# Reading a minibinder interface against a MarR family regulator

The target is a MarR family DNA-binding transcriptional regulator from Hyphomicrobiales.

Target sequence: MLVKRAEQAMVRAKSAALKSVGLTPSQYVALFELDQQPGITAATLARACLVTPQAMMILLNTMEQQGLITRSSHPRHPNVLELHVTDVGREALHTAHGRVDPIERRVFGVFSPKDQIAFREFLSRFIEAFEGK

Starting minibinder: PSFDELTLDQQLDRLYDEINELELRADEVGAENPDDPELQAMAEEAIRLHQKYIQVFKRRNGQ

The predicted pose of the binder on its target:
Amino acid sequence: MLVKRAEQAMVRAKSAALKSVGLTPSQYVALFELDQQPGITAATLARACLVTPQAMMILLNTMEQQGLITRSSHPRHPNVLELHVTDVGREALHTAHGRVDPIERRVFGVFSPKDQIAFREFLSRFIEAFEGK
Amino acid sequence: PSFDELTLDQQLDRLYDEINELELRADEVGAENPDDPELQAMAEEAIRLHQKYIQVFKRRNGQ
């Protein structure tokens, strides 16, 4: 399916930039999503990253070992662990984003601004059609 | 060539690829069977690979 090929092409294009920072694509996506939503649970982060809970557990254990994230007890639900990006993690994310962003700008720059708007709209309609909206 | 015969940069490159492949495979295995006993072994291997990556990274950077 063309959507799957497009996703794989995007990941491959960014892989060299991410490798230079020492972040895998999975780790980069997890840090990016967590930075946008501090304090969320592992289950919420797994859904946002489109990975299984088991894959997210592995990512979180290793990112914590690297000092990129921390886990803390939820104030009202002590058996719920809240996730946070550390200062080290934000620095790594910032560096990685600085190397990925020019690649994304170059790729989307092959489209006119009008075509970029249309592309987002078509993708949104595509997703909504599969979700029964 | 064996891992110890590689340069430090080559060691980091190989370890990065192993970590990335392991992360992707763990997602595939978890999607097929979330109770697969291999998942625990993969979690342990990810820790070992990351520890090794950190050690080699520090050596390359003179730390």

Every structure here is a computed model, and every outcome a prediction rather than a measurement.

## The first helix and the target's loops

What happens with histidine in place of Gly30, in the binder's first helix?

Result: Predicted binding is much weaker. Glycine only grazes the target's Thr52 and Gln54, and with histidine the binder has no reliable modelled position. The ring may be too bulky for this gap.

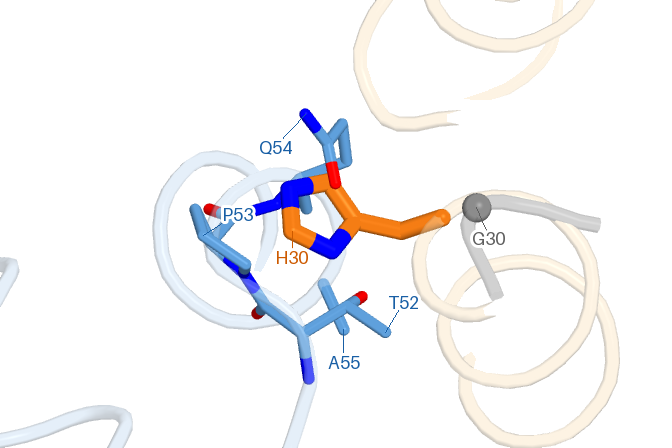
Histidine (orange) in place of Gly30 (gray), laid onto the baseline pose, with target residues Thr52 to Ala55 in blue. Each close-up shows one of several predicted models, with close polar atoms joined by dashes; a bond that most other predictions lack is treated as absent in the text.

How does the starting design, still our baseline, respond to isoleucine in place of Tyr53, on the second helix?

Result: Predicted affinity decreases sharply. The tyrosine merely brushes the target's Gly22, yet the variant cannot be placed with confidence. So faint a contact does not explain the loss.

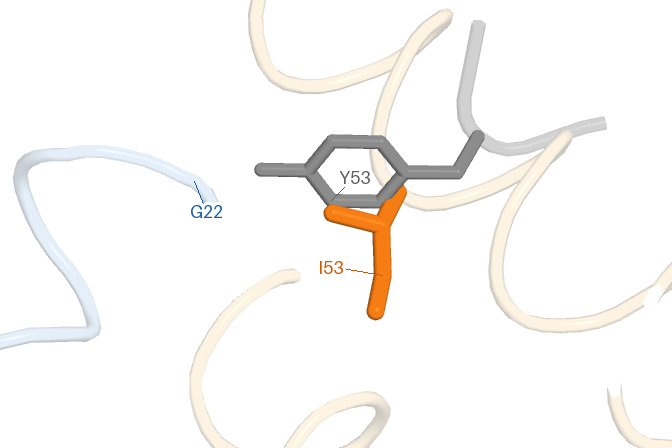
Isoleucine in place of Tyr53, with the target's Gly22.

What about arginine in place of Asp17, on the first helix?

Result: This is expected to be a far weaker binder. Asp17 forms a salt bridge with the target's Lys19, and no dependable complex emerges with arginine. Two positive charges facing each other probably turn attraction into repulsion.

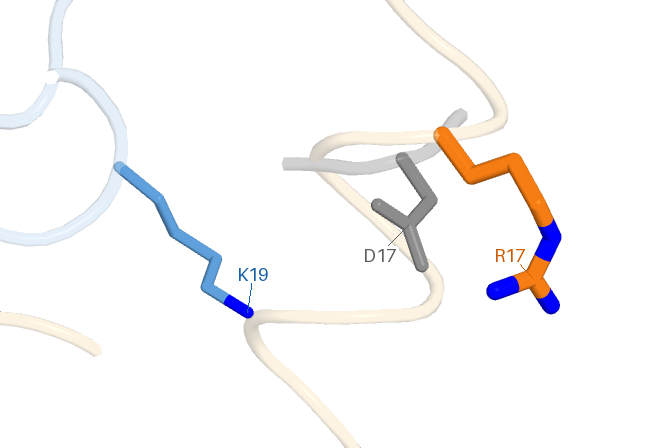
Arginine in place of Asp17, with the target's Lys19.

One turn along, what does serine in place of Asn20 do?

Result: Predicted affinity is much lower. Asparagine rests against the target's Thr24, while the serine variant's placement is uncertain. Both are polar, but serine may be too short to reach.

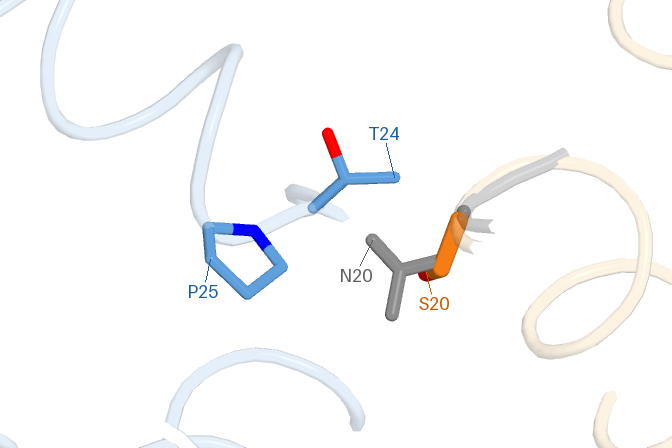
Serine in place of Asn20, with the target's Thr24 and Pro25.

And asparagine in place of Tyr16, on the same face?

Result: Predicted binding is far weaker. Tyrosine lies across the target's Lys19, Gly22, Leu23 and Thr24 and hydrogen bonds to the Leu23 backbone. The variant yields no trustworthy complex, plausibly because a small amide offers neither the ring's broad surface nor its reach.

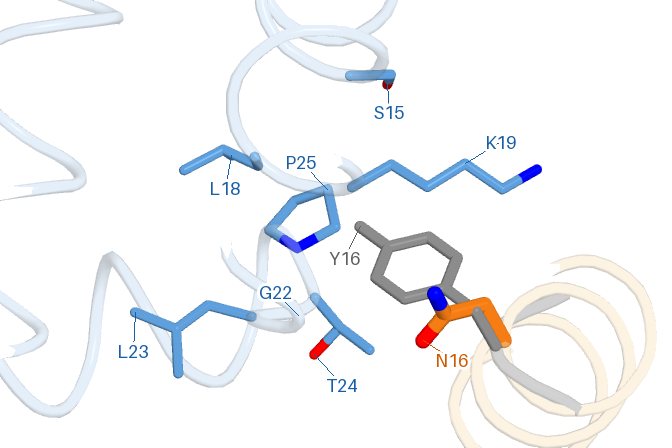
Asparagine in place of Tyr16, laid onto the baseline pose, with target residues including Lys19, Gly22, Leu23 and Thr24.

## The second helix and the target's Met57 to Gln66

What follows from serine in place of His50, on the binder's second helix?

Result: Predicted affinity increases, and this design becomes the baseline. Histidine hydrogen bonds to the target's Gln27 and contacts Thr62 and Gln66, whereas serine sits against Gln65. The binder's Glu23 gains a hydrogen bond to target Thr62, and its Gln51 now touches and hydrogen bonds to target Gln65. A smaller side chain seems to let other residues engage.

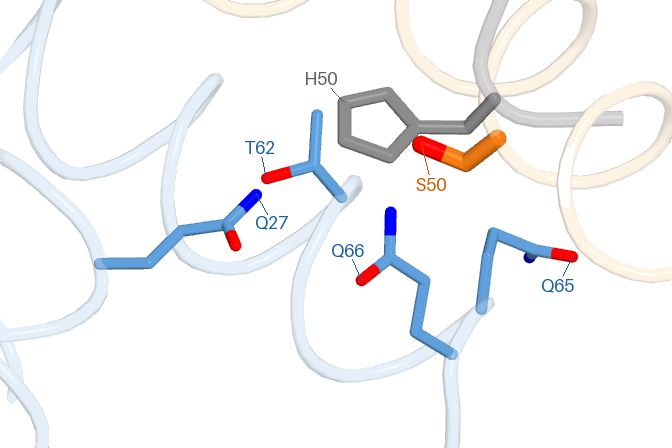
Serine in place of His50, with the target's Gln27, Thr62, Gln65 and Gln66.

With Ser50 carried forward, how does valine in place of Ala43, two turns earlier, fare?

Result: Predicted affinity is about the same, so alanine stays. Valine keeps the contact with the target's Ile58 and adds Met57, while binder Ile19 meets target Thr62. Extra contacts need not add up to a predicted gain.

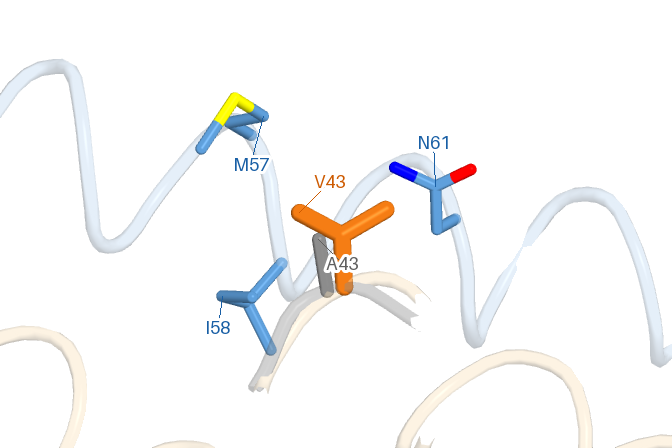
Valine in place of Ala43, with the target's Met57, Ile58 and Asn61.

What if the binder has tyrosine in place of Ser50?

Result: Predicted binding is much weaker. Tyrosine retains contact with the target's Gln65 and also reaches Gln66. However, the binder's Glu23 and Gln51 lose their hydrogen bonds to target Thr62 and Gln65, respectively, and binder Ile47 comes away from Gln65. The large ring likely props the surfaces apart.

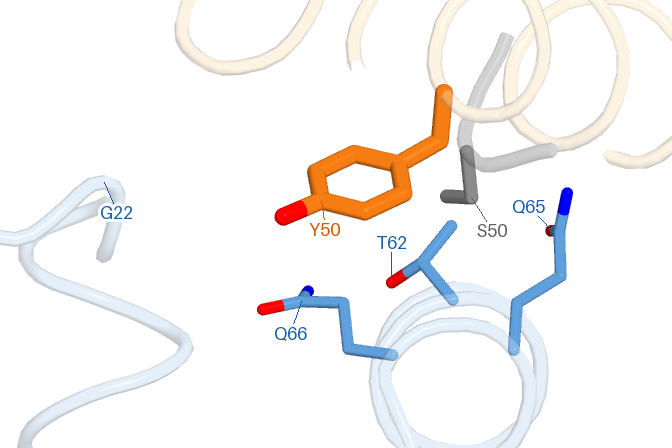
Tyrosine in place of Ser50, with the target's Gly22, Thr62, Gln65 and Gln66.

A turn further on, what comes of leucine in place of Ile54?

Result: Predicted affinity is essentially unchanged, and the baseline keeps isoleucine. Isoleucine leans on the target's Gln66, while leucine only skims Gln65. Binder Ile47 also loses its contact with that Gln65, and binder Gln51 its hydrogen bond, which suggests that neither interaction is decisive.

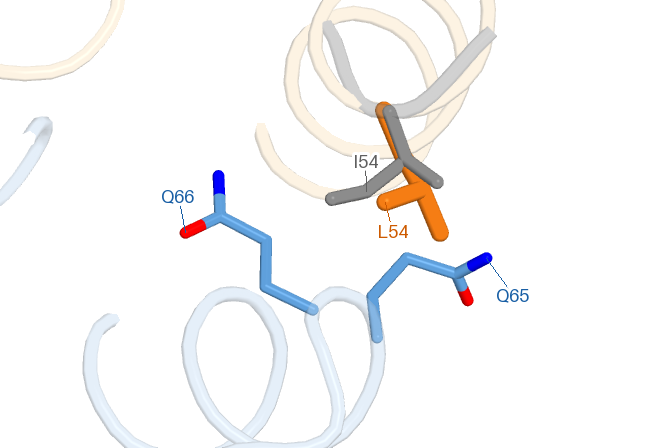
Leucine in place of Ile54, with the target's Gln65 and Gln66.

## Both helices along the target's Thr52 to Thr62

Back on the first helix, what does phenylalanine in place of Gly30 bring?

Result: The variant is expected to be a much weaker binder. Glycine's light touch on the target's Thr52 and Gln54 gives way to an uncertain complex. As with histidine, a ring probably crowds the site.

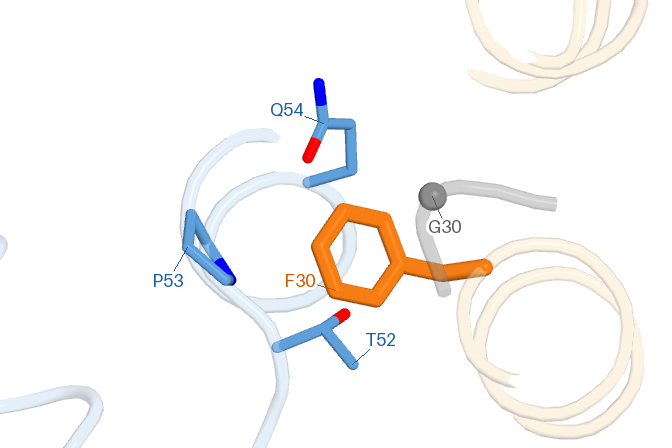
Phenylalanine in place of Gly30, with the target's Thr52, Pro53 and Gln54.

How about valine in place of Leu39, early in the second helix?

Result: Predicted binding holds about level, and leucine remains. Either side chain nestles against the target's Gln54. With valine, the backbone of binder Pro34 also hydrogen bonds to Gln54, and binder Ile19 and Glu23 settle against target Thr62, without evident benefit.

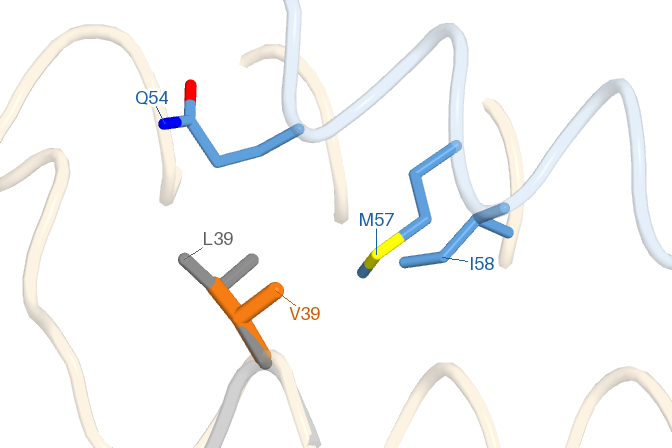
Valine in place of Leu39, with the target's Gln54, Met57 and Ile58.

What would you expect from methionine in place of Ala26, in the first helix?

Result: Predicted affinity is far lower. Alanine's methyl group already meets the target's Ile58, and the methionine variant finds no convincing fit. A hydrophobic side chain suits that partner, but there may be no room for a long one.

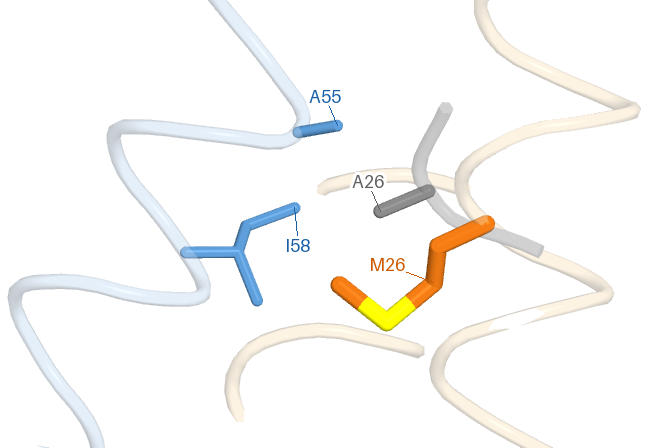
Methionine in place of Ala26, with the target's Ala55 and Ile58.

Two turns back, what is the effect of histidine in place of Ile19?

Result: Predicted affinity hardly moves, so this round leaves the baseline alone. Isoleucine lightly touches the target's Thr24, Gln27 and Gln66, while histidine contacts Thr62, as binder Ile47 now does. Binder Ser50 trades its packing for hydrogen bonds to target Gln65 and Gln66, but binder Glu23 and Gln51 lose theirs to target Thr62 and Gln65. Gains and losses appear to cancel.

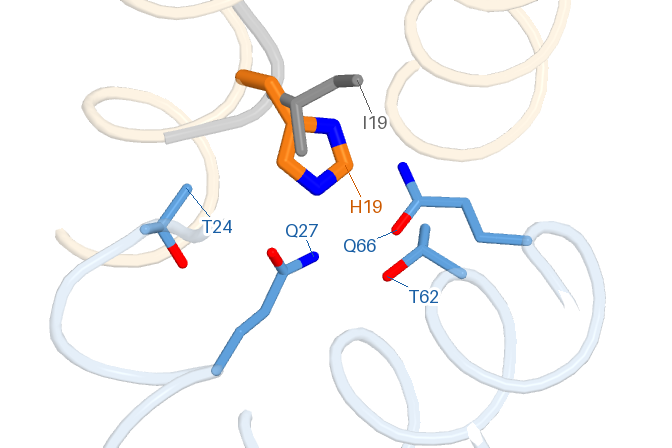
Histidine in place of Ile19, with the target's Thr24, Gln27, Thr62 and Gln66.

Where does alanine in place of Leu39 leave the binder?

Result: Predicted affinity decreases greatly. Leucine lies against the target's Gln54, and with alanine the complex cannot be modelled reliably. Since valine is tolerated, this position seems to need more bulk than a methyl group.

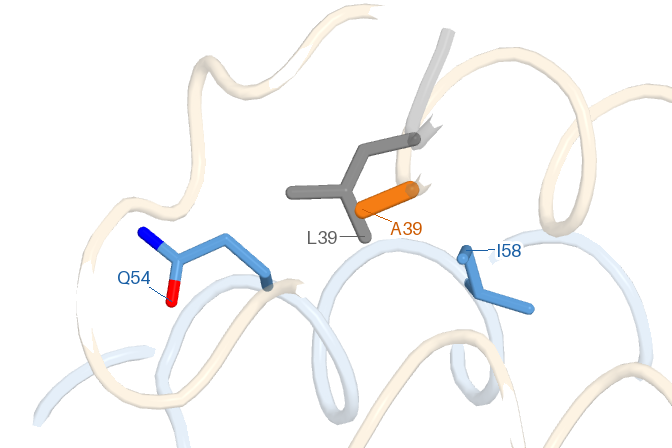
Alanine in place of Leu39, laid onto the baseline pose, with the target's Gln54 and Ile58.

And how does the binder fare with serine in place of Gly30?

Result: Predicted binding is stronger, and the substitution joins Ser50 in the baseline. Where glycine scarcely reaches, serine fits against the target's Thr52 and Gln54 and hydrogen bonds to Thr52. Binder Asp27 gives up its bond to that threonine's side chain but keeps the one to its backbone. Serine apparently supplies a hydroxyl in a space too tight for rings.

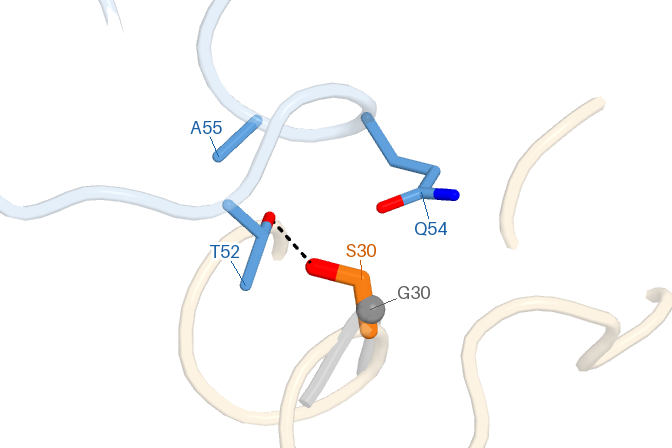
Serine in place of Gly30, with the target's Thr52, Gln54 and Ala55.

What happens with alanine in place of Glu23, midway along the first helix?

Result: Predicted affinity is much lower. Glutamate hydrogen bonds to the target's Thr24, Gln27 and Thr62 and rests against Thr24 and Leu59. The alanine variant has no well-defined placement, probably because a methyl group cannot link these two stretches of the target.

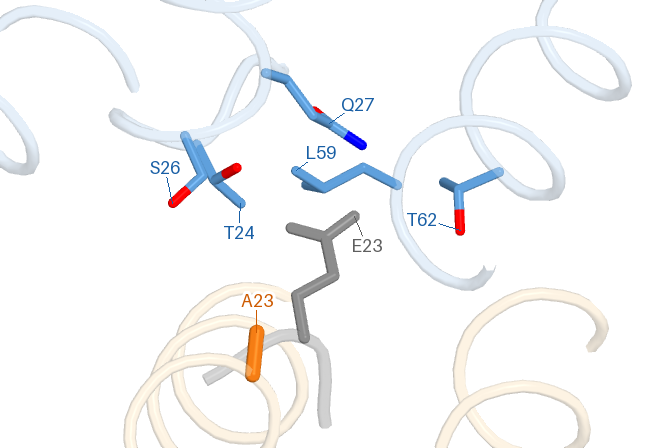
Alanine in place of Glu23, with the target's Thr24, Ser26, Gln27, Leu59 and Thr62.

## The interface as a whole

The best design has serine in place of both Gly30 and His50. Its complex is modelled with confidence, and it is expected to be a far stronger binder than the starting design.

Final sequence: PSFDELTLDQQLDRLYDEINELELRADEVSAENPDDPELQAMAEEAIRLSQKYIQVFKRRNGQ

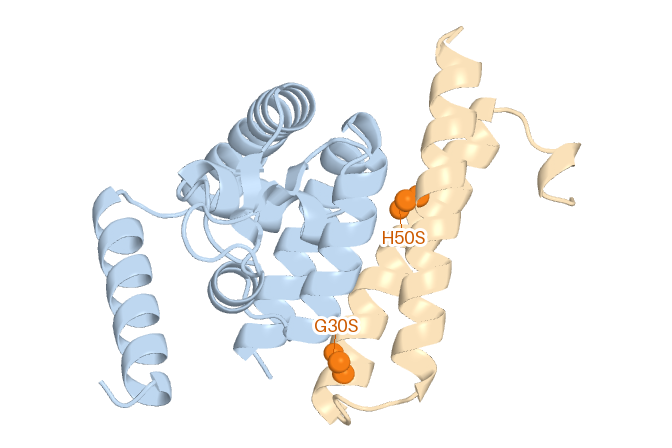
The final complex, with the target pale blue, the binder pale orange and the Ser30 and Ser50 side chains as orange spheres.

On the binder's first helix, the predictions favor aromatic Tyr16 across the target's Gly22 to Thr24 loop, acidic Asp17 opposite target Lys19, the Asn20 amide against target Thr24, and the Glu23 carboxylate linking target Thr24, Gln27 and Thr62. Where the surfaces seem closest, they favor small binder side chains: alanine at 26 and serine at 30 and 50.

On the second helix, they accept leucine or valine at 39, alanine or valine at 43, and isoleucine or leucine at 54, and they prefer tyrosine to isoleucine at 53 despite its slight contact. They disfavor rings at 30 and 50, a long side chain at 26, a positive charge at 17, shortening residues 16, 20 or 23, and trimming 39 to alanine.